The target was a glycosyltransferase family 2 protein from Ruminococcus.

Target sequence: MIKAEKSNSLITVIISVYNVENNISHCIESVLKQTYKSLEILIIDDGSTDNSYNICQKYADKDKRIKVIHQTNQGIATVRNAGIKLAKGNYIFWIDSDDYIKENIIEKLYENLIKCDADISICDFIKGSETDYIFPDSNNIAVECFDNKRGLELIYKNDHYSFIMAASWAKLIKKDLYNGLQYPDGKIFEDIYMSHHLINKCKKIVFTNEVMYYYYQWPESILGK

Starting minibinder sequence: MKLREIFRLFLAFVLSRSNLRNFYEFLKEFFNGKGKVDDEEFLKLLDQIEKLFKVLDDDDLDASEIVEESDEFVDDLQEFVDKFDEEE

Here is the predicted structure of the unmutated complex.
Amino acid sequence: MIKAEKSNSLITVIISVYNVENNISHCIESVLKQTYKSLEILIIDDGSTDNSYNICQKYADKDKRIKVIHQTNQGIATVRNAGIKLAKGNYIFWIDSDDYIKENIIEKLYENLIKCDADISICDFIKGSETDYIFPDSNNIAVECFDNKRGLELIYKNDHYSFIMAASWAKLIKKDLYNGLQYPDGKIFEDIYMSHHLINKCKKIVFTNEVMYYYYQWPESILGK
Amino acid sequence: MKLREIFRLFLAFVLSRSNLRNFYEFLKEFFNGKGKVDDEEFLKLLDQIEKLFKVLDDDDLDASEIVEESDEFVDDLQEFVDKFDEEE
């Protein structure tokens, strides 16, 4: 089915970069090795003062799917809004520059999105502070489709679902859901605002318990990010 | 540490009912220890959290009503943090 199907849907991967020279190579390489090939990769460097920008540019020189945007520091909401505006793909996939992903996450998310006729496709994640975590083969995979009201209720169900539903990452999101929406600049809960509004615009959402996203916890960070 | 950072840490992506209740109790204890924050604004924020709980328990409300209440909650949080951080 998916293996025999020629993919003609472009997916835009958006990577926000600010002073992540030690992690950004692993993040980018996990995107480059994706089994889903029809990718545009937007790297938005928000005025890094370390080697991050030079590292990103070196990857762009080797892979034509990568476009690097370099700007003065303006904060995450501005970066995300710029990424959405520049994206040419039908779907958005966010990844934080200190995280990395399983080689088939985008293919699996796309497959589930099509099978459920969903507007957003979500997978599970794991937290860790290891720099060399290896995703195991998954067993007992479940896939669940639900509507926007159930999606909103899940934000409040428990800590794990709250994280899954509210985060920008580990999701394949139809780009046109962002029409008329912007990440609010100057607000401290911009992801909570956006997740509620995106979910509300959905008819269907699909979730799989397959762990395919590694959420890296910096040892010196109060919150891990 | 500023209040906005404390609130961001407490409510990162985690709005579970148990975490919101812990946040509610934190606010009550914080005010009892401070005495500097306007009681009206404190009570407004507590009322907004209680209203959010009620909306989440109402099986008859649609998705748009849930979003509207969440927006009001986030707005009230932002106003509270902005005012309190200015006073610090």

All structures and binding outcomes described here were predicted by computation rather than measured.

## Trial 1: R8E+S18Y

The R8E+S18Y mutant was predicted to have lower affinity than the starting design. Binder R8, in helix 1, had rested against target I188, while S18, in helix 2, had grazed target D159. The mutant could not be placed confidently on the target. Charge reversal near target E190 may have been unfavorable, but neither mutation was tested alone.

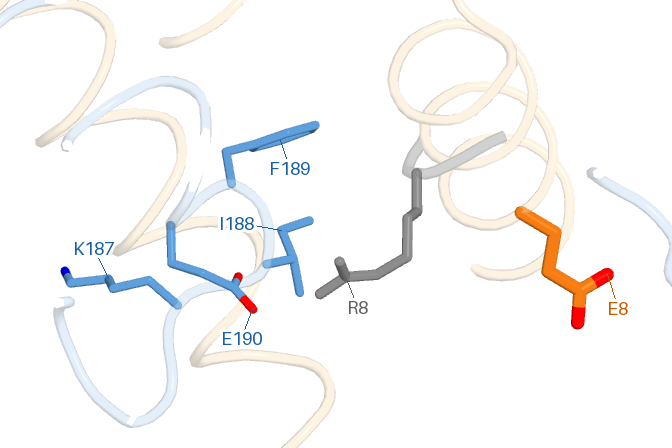
R8E laid onto the earlier design's pose, with the old side chain gray, the new one orange, and target K187, I188, F189 and E190 blue. Only one of the repeated predictions is pictured each time, with dashes for its possible hydrogen bonds; only those that persist from model to model count as bonds in the text.

## Trial 2: L56F

The L56F variant, also built from the starting design, was predicted to be a far weaker binder. Binder L56, in helix 3, had lain against target Y156, and with phenylalanine no reliable binding arrangement emerged. The site may have lacked room for a rigid aromatic ring.

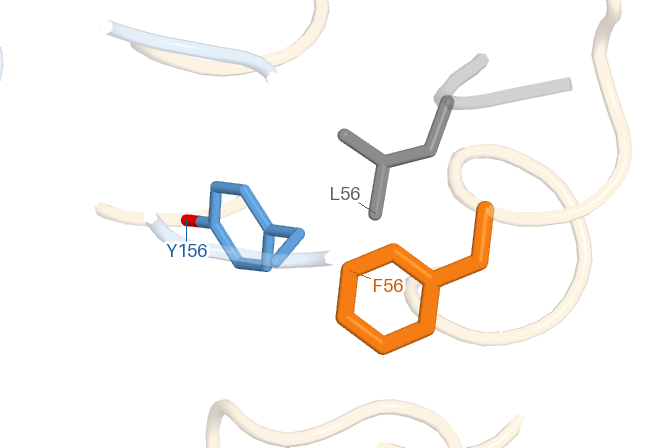
L56F beside target Y156.

## Trial 3: Q78N

Relative to the starting design, Q78N improved predicted binding and was carried forward. At this position in binder helix 4, both amides touched target K187 and hydrogen-bonded to the backbone of target I188. The unchanged contacts did not explain the gain, although a shorter side chain may sacrifice less flexibility in making the same bond.

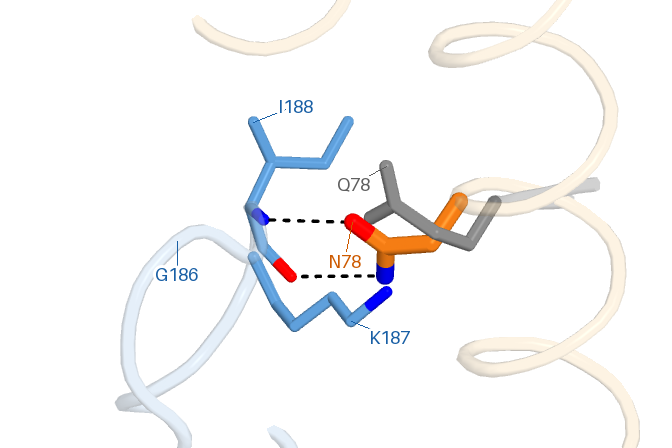
Q78N with target G186, K187 and I188.

## Trial 4: S70Q+V74L

Carrying S70Q+V74L, the binder was predicted to bind worse than the best design so far. In helix 4, S70 had hydrogen-bonded to target H196; Q70 bonded instead to the target L152 backbone and touched Y156 and H196. L74 reached further than valine, engaging target F189, I192, Y193 and H196.

However, the binder shifted, and its V14 and L15 lost contacts with target D159, I155 and S162. These losses in the loop may have outweighed the gains along the helix.

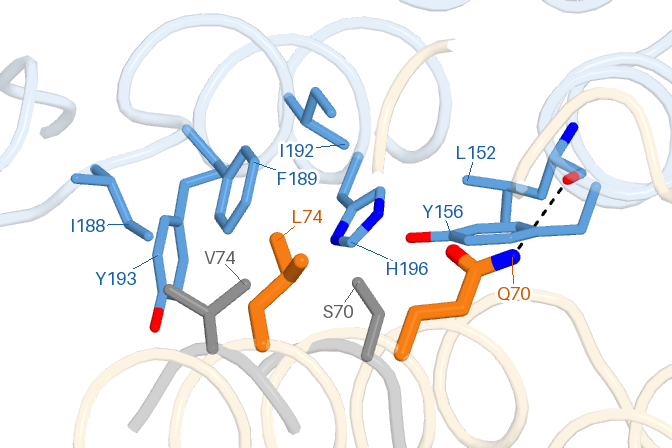
S70Q+V74L among target L152, Y156, F189, I192, Y193 and H196.

## Trial 5: L61S+S70F

Next came L61S+S70F, which improved computed binding and was retained. Binder loop residue 61 kept its backbone hydrogen bond to target K149. F70 gave up serine's hydrogen bond to target H196 but settled against I192, Y193 and H196, and binder A63, I66 and F73 gained contacts. The ring plausibly suited this largely hydrophobic, aromatic patch, though its contribution was not isolated.

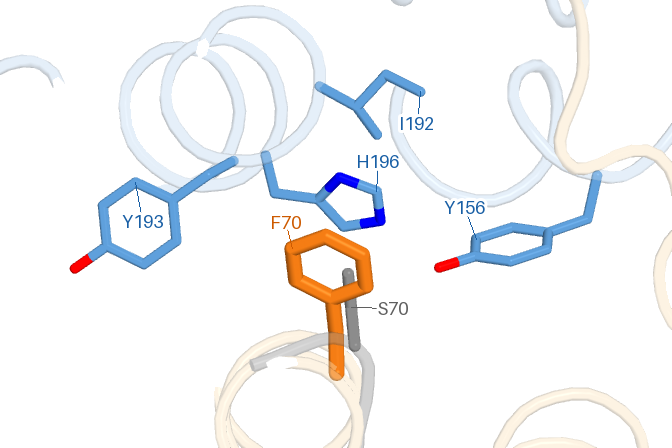
S70F with target Y156, I192, Y193 and H196.

## Trial 6: S61E

With S61E, binding was expected to be compromised relative to the best design so far. The backbone hydrogen bond to target K149 persisted, but the glutamate formed no salt bridge with that lysine. Elsewhere, binder R8 lost its bond to the target K187 backbone, and binder F73 left target F189. The local contacts did not explain the decline.

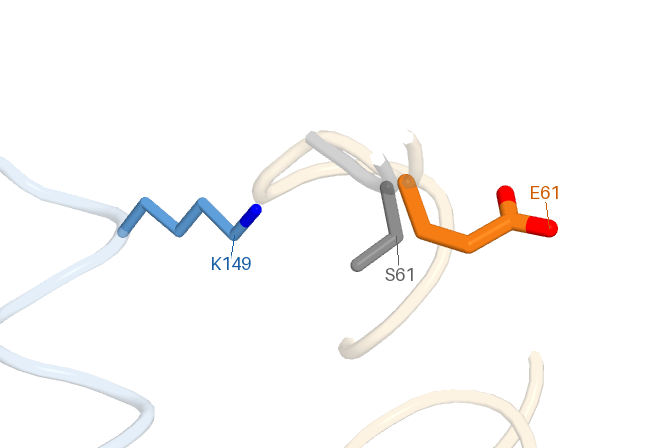
S61E beside target K149.

## Trial 7: V74F

The V74F mutant was classed as about neutral in predicted affinity and was not retained. Binder V74 had only brushed target I188 and F189, whereas F74 lay against P184, K187, F189 and Y193. Meanwhile, binder R8 lost its polar links to target K187 and E190, and binder F13 lost target F163. Gains and losses may have cancelled.

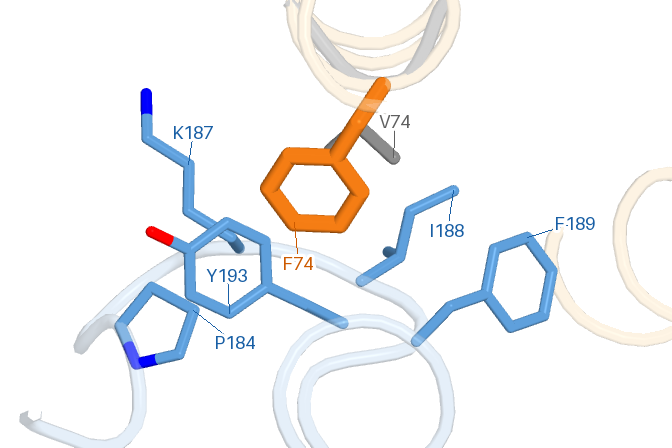
V74F with target P184, K187, I188, F189 and Y193.

## Trial 8: F13G+L15F

Built from the best design so far, the F13G+L15F variant was the stronger binder in the prediction and replaced it. In the binder loop after helix 1, G13 gave up the contact with target F163. F15 kept leucine's backbone hydrogen bond to target S162 and its contact with I192, but exchanged Y156 for F189. Glycine's flexibility may have helped seat the new ring, though the mutations were only tested together.

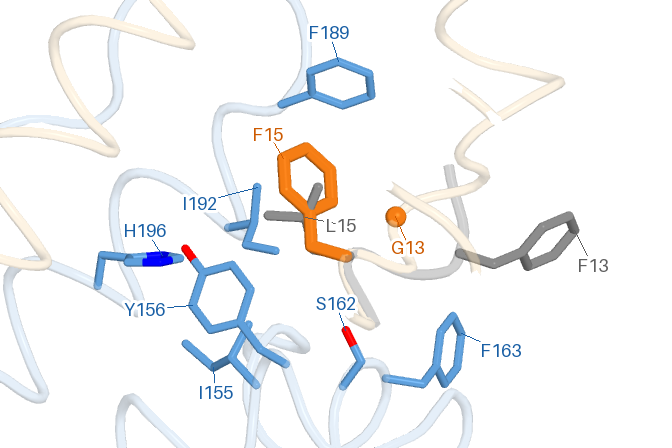
F13G+L15F with target Y156, S162, F163, F189 and I192.

## Trial 9: S16Y

Relative to the best design so far, S16Y gave a poorer predicted binder. Binder loop residue S16 had hydrogen-bonded to target D159 and made a backbone hydrogen bond with target S162. Tyrosine spread across target Y156, N158, D159 and S162 but made neither bond, suggesting that hydrogen-bond geometry mattered more here than surface coverage.

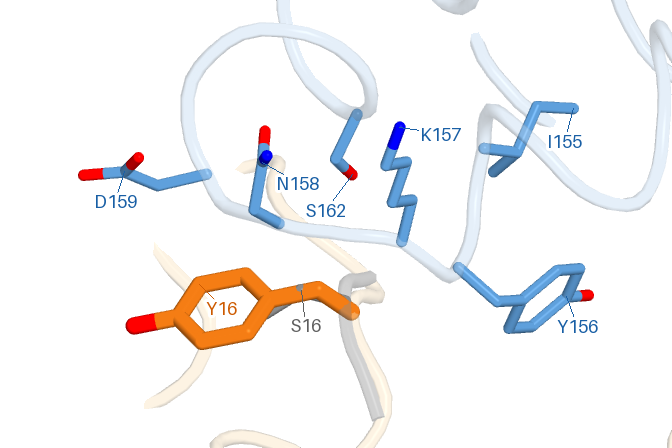
S16Y with target Y156, N158, D159 and S162.

## Trial 10: V14A

Carrying V14A, the binder was modelled as binding much like the best design so far, which stayed in place. In the binder loop, alanine still touched target D159 but no longer reached F163. Valine's extra bulk thus appeared to contribute little.

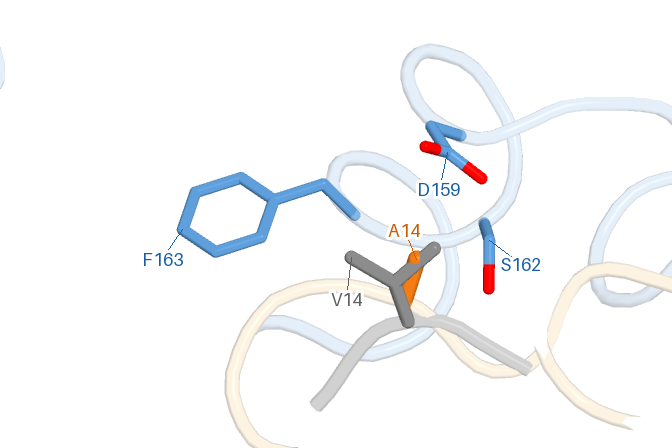
V14A with target D159, S162 and F163.

## Trial 11: L56A

The L56A mutation worsened predicted binding. Alanine still touched target Y156, and a backbone hydrogen bond to target K149 passed from binder D59 to D58. Together with L56F, this suggested a size preference: alanine probably covered too little of the tyrosine, while phenylalanine was too bulky.

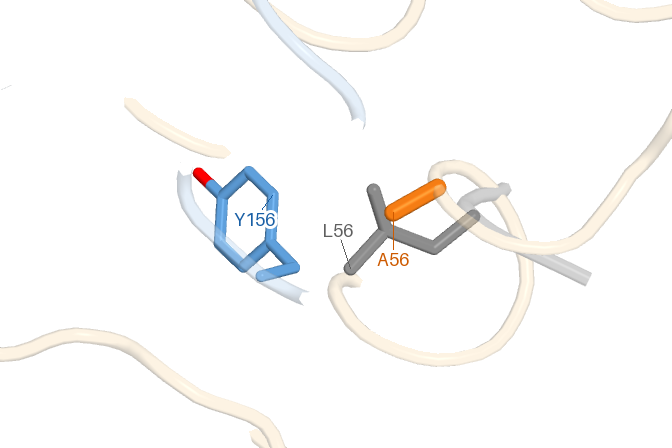
L56A beside target Y156.

## Trial 12: V74F

When V74F was made again, now alongside F13G+L15F, predicted binding improved and the mutation was kept. Valine had only skimmed target I188, whereas the ring again met P184, K187, F189 and Y193, this time without losses elsewhere. The binder R8 and F13 contacts forfeited in trial 7 were already absent, which may explain the different outcome.

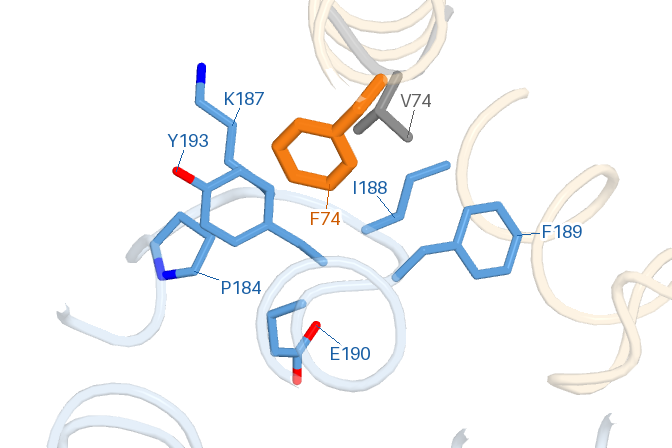
V74F with target P184, K187, I188, F189, E190 and Y193.

## Trial 13: V67Q

The V67Q mutant was computed to be roughly affinity-neutral and was not adopted. In binder helix 4, valine had contacted target L152, H196, H197 and N200. Glutamine lost L152 but hydrogen-bonded to the histidines. The new bonds may only have offset the lost hydrophobic contact and the cost of desolvating an amide.

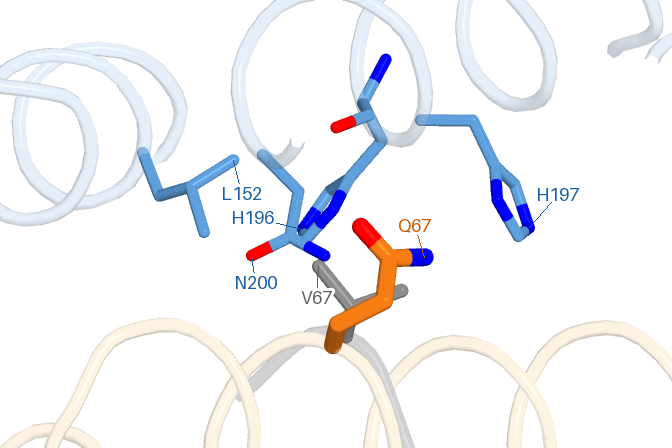
V67Q with target L152, H196, H197 and N200.

## Trial 14: F23L+A63V

The F23L+A63V variant was a weaker predicted binder than the best design so far. In helix 4, V63 added target L152 and N200 to alanine's contacts with N148 and K149, but binder V67 lost target L152 and binder L52 lost target Y156. Position 23, in binder helix 2, had no lasting target contact in either form. Crowding at 63 or altered internal packing at 23 could have been responsible.

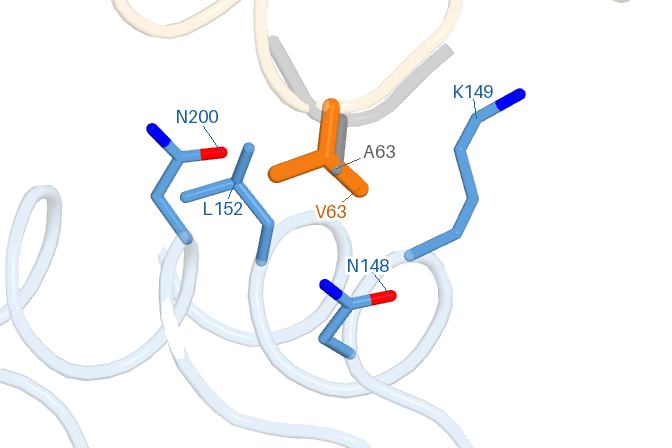
A63V with target N148, K149, L152 and N200.

## Trial 15: S61D+A63V

Relative to the best design so far, S61D+A63V made predicted binding far poorer. Binder S61 had made a backbone hydrogen bond to target K149, and A63 had sat against target N148 and K149. The mutant gave no trustworthy complex from which to read contacts. An acidic residue at 61 and valine at 63 had each appeared in earlier setbacks, so both may have contributed.

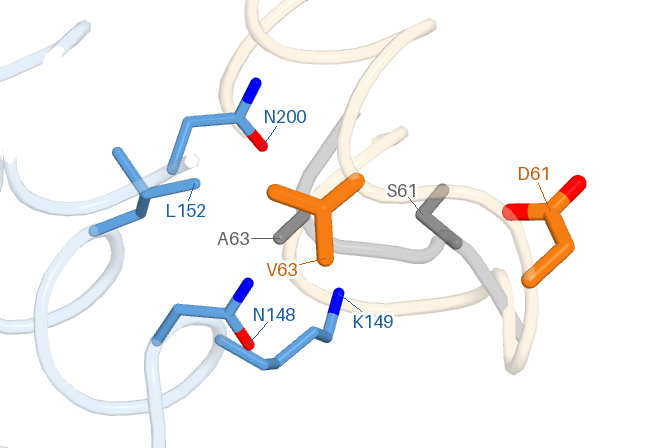
S61D+A63V with target N148, K149, L152 and N200.

## Final design and target preferences

The best design overall carried F13G+L15F+L61S+S70F+V74F+Q78N. It had a confidently modelled interface and was predicted to bind far better than the starting design.

Final sequence: MKLREIFRLFLAGVFSRSNLRNFYEFLKEFFNGKGKVDDEEFLKLLDQIEKLFKVLDDDDSDASEIVEEFDEFFDDLNEFVDKFDEEE

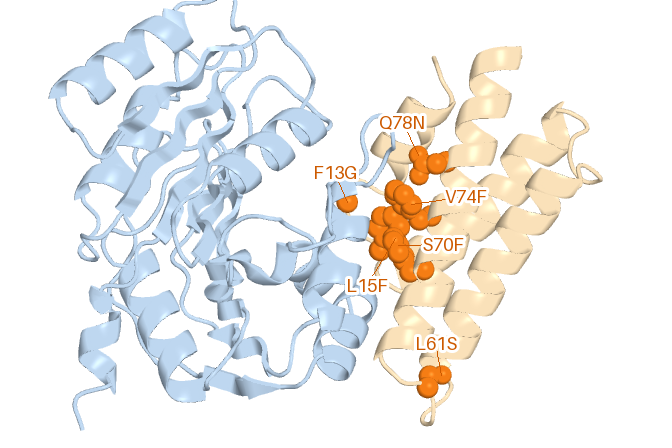
The final complex, with the target pale blue, the binder pale orange and side chains that differ from the start as orange spheres.

The predictions favored phenylalanines at binder positions 15, 70 and 74, together covering the target surface around F189, I192 and Y193. Only F74 was tested alone, and it helped only after the loop had changed. At the polar contacts, they favored short hydrogen-bonding side chains: binder N78 at the target I188 backbone and binder S16 at target D159. Leucine at binder position 56 suited target Y156 better than alanine or phenylalanine, whereas binder positions 14 and 67 tolerated the substitutions tried.

The predictions disfavored tyrosine at binder position 16 and glutamate at 61. On the less specific evidence of paired mutations, they also argued against aspartate at 61, enlarging A63 to valine, R8E+S18Y and S70Q+V74L. Added contacts were no guarantee of better predicted binding, particularly when they displaced the hydrogen bonds of the binder loop at positions 15 and 16.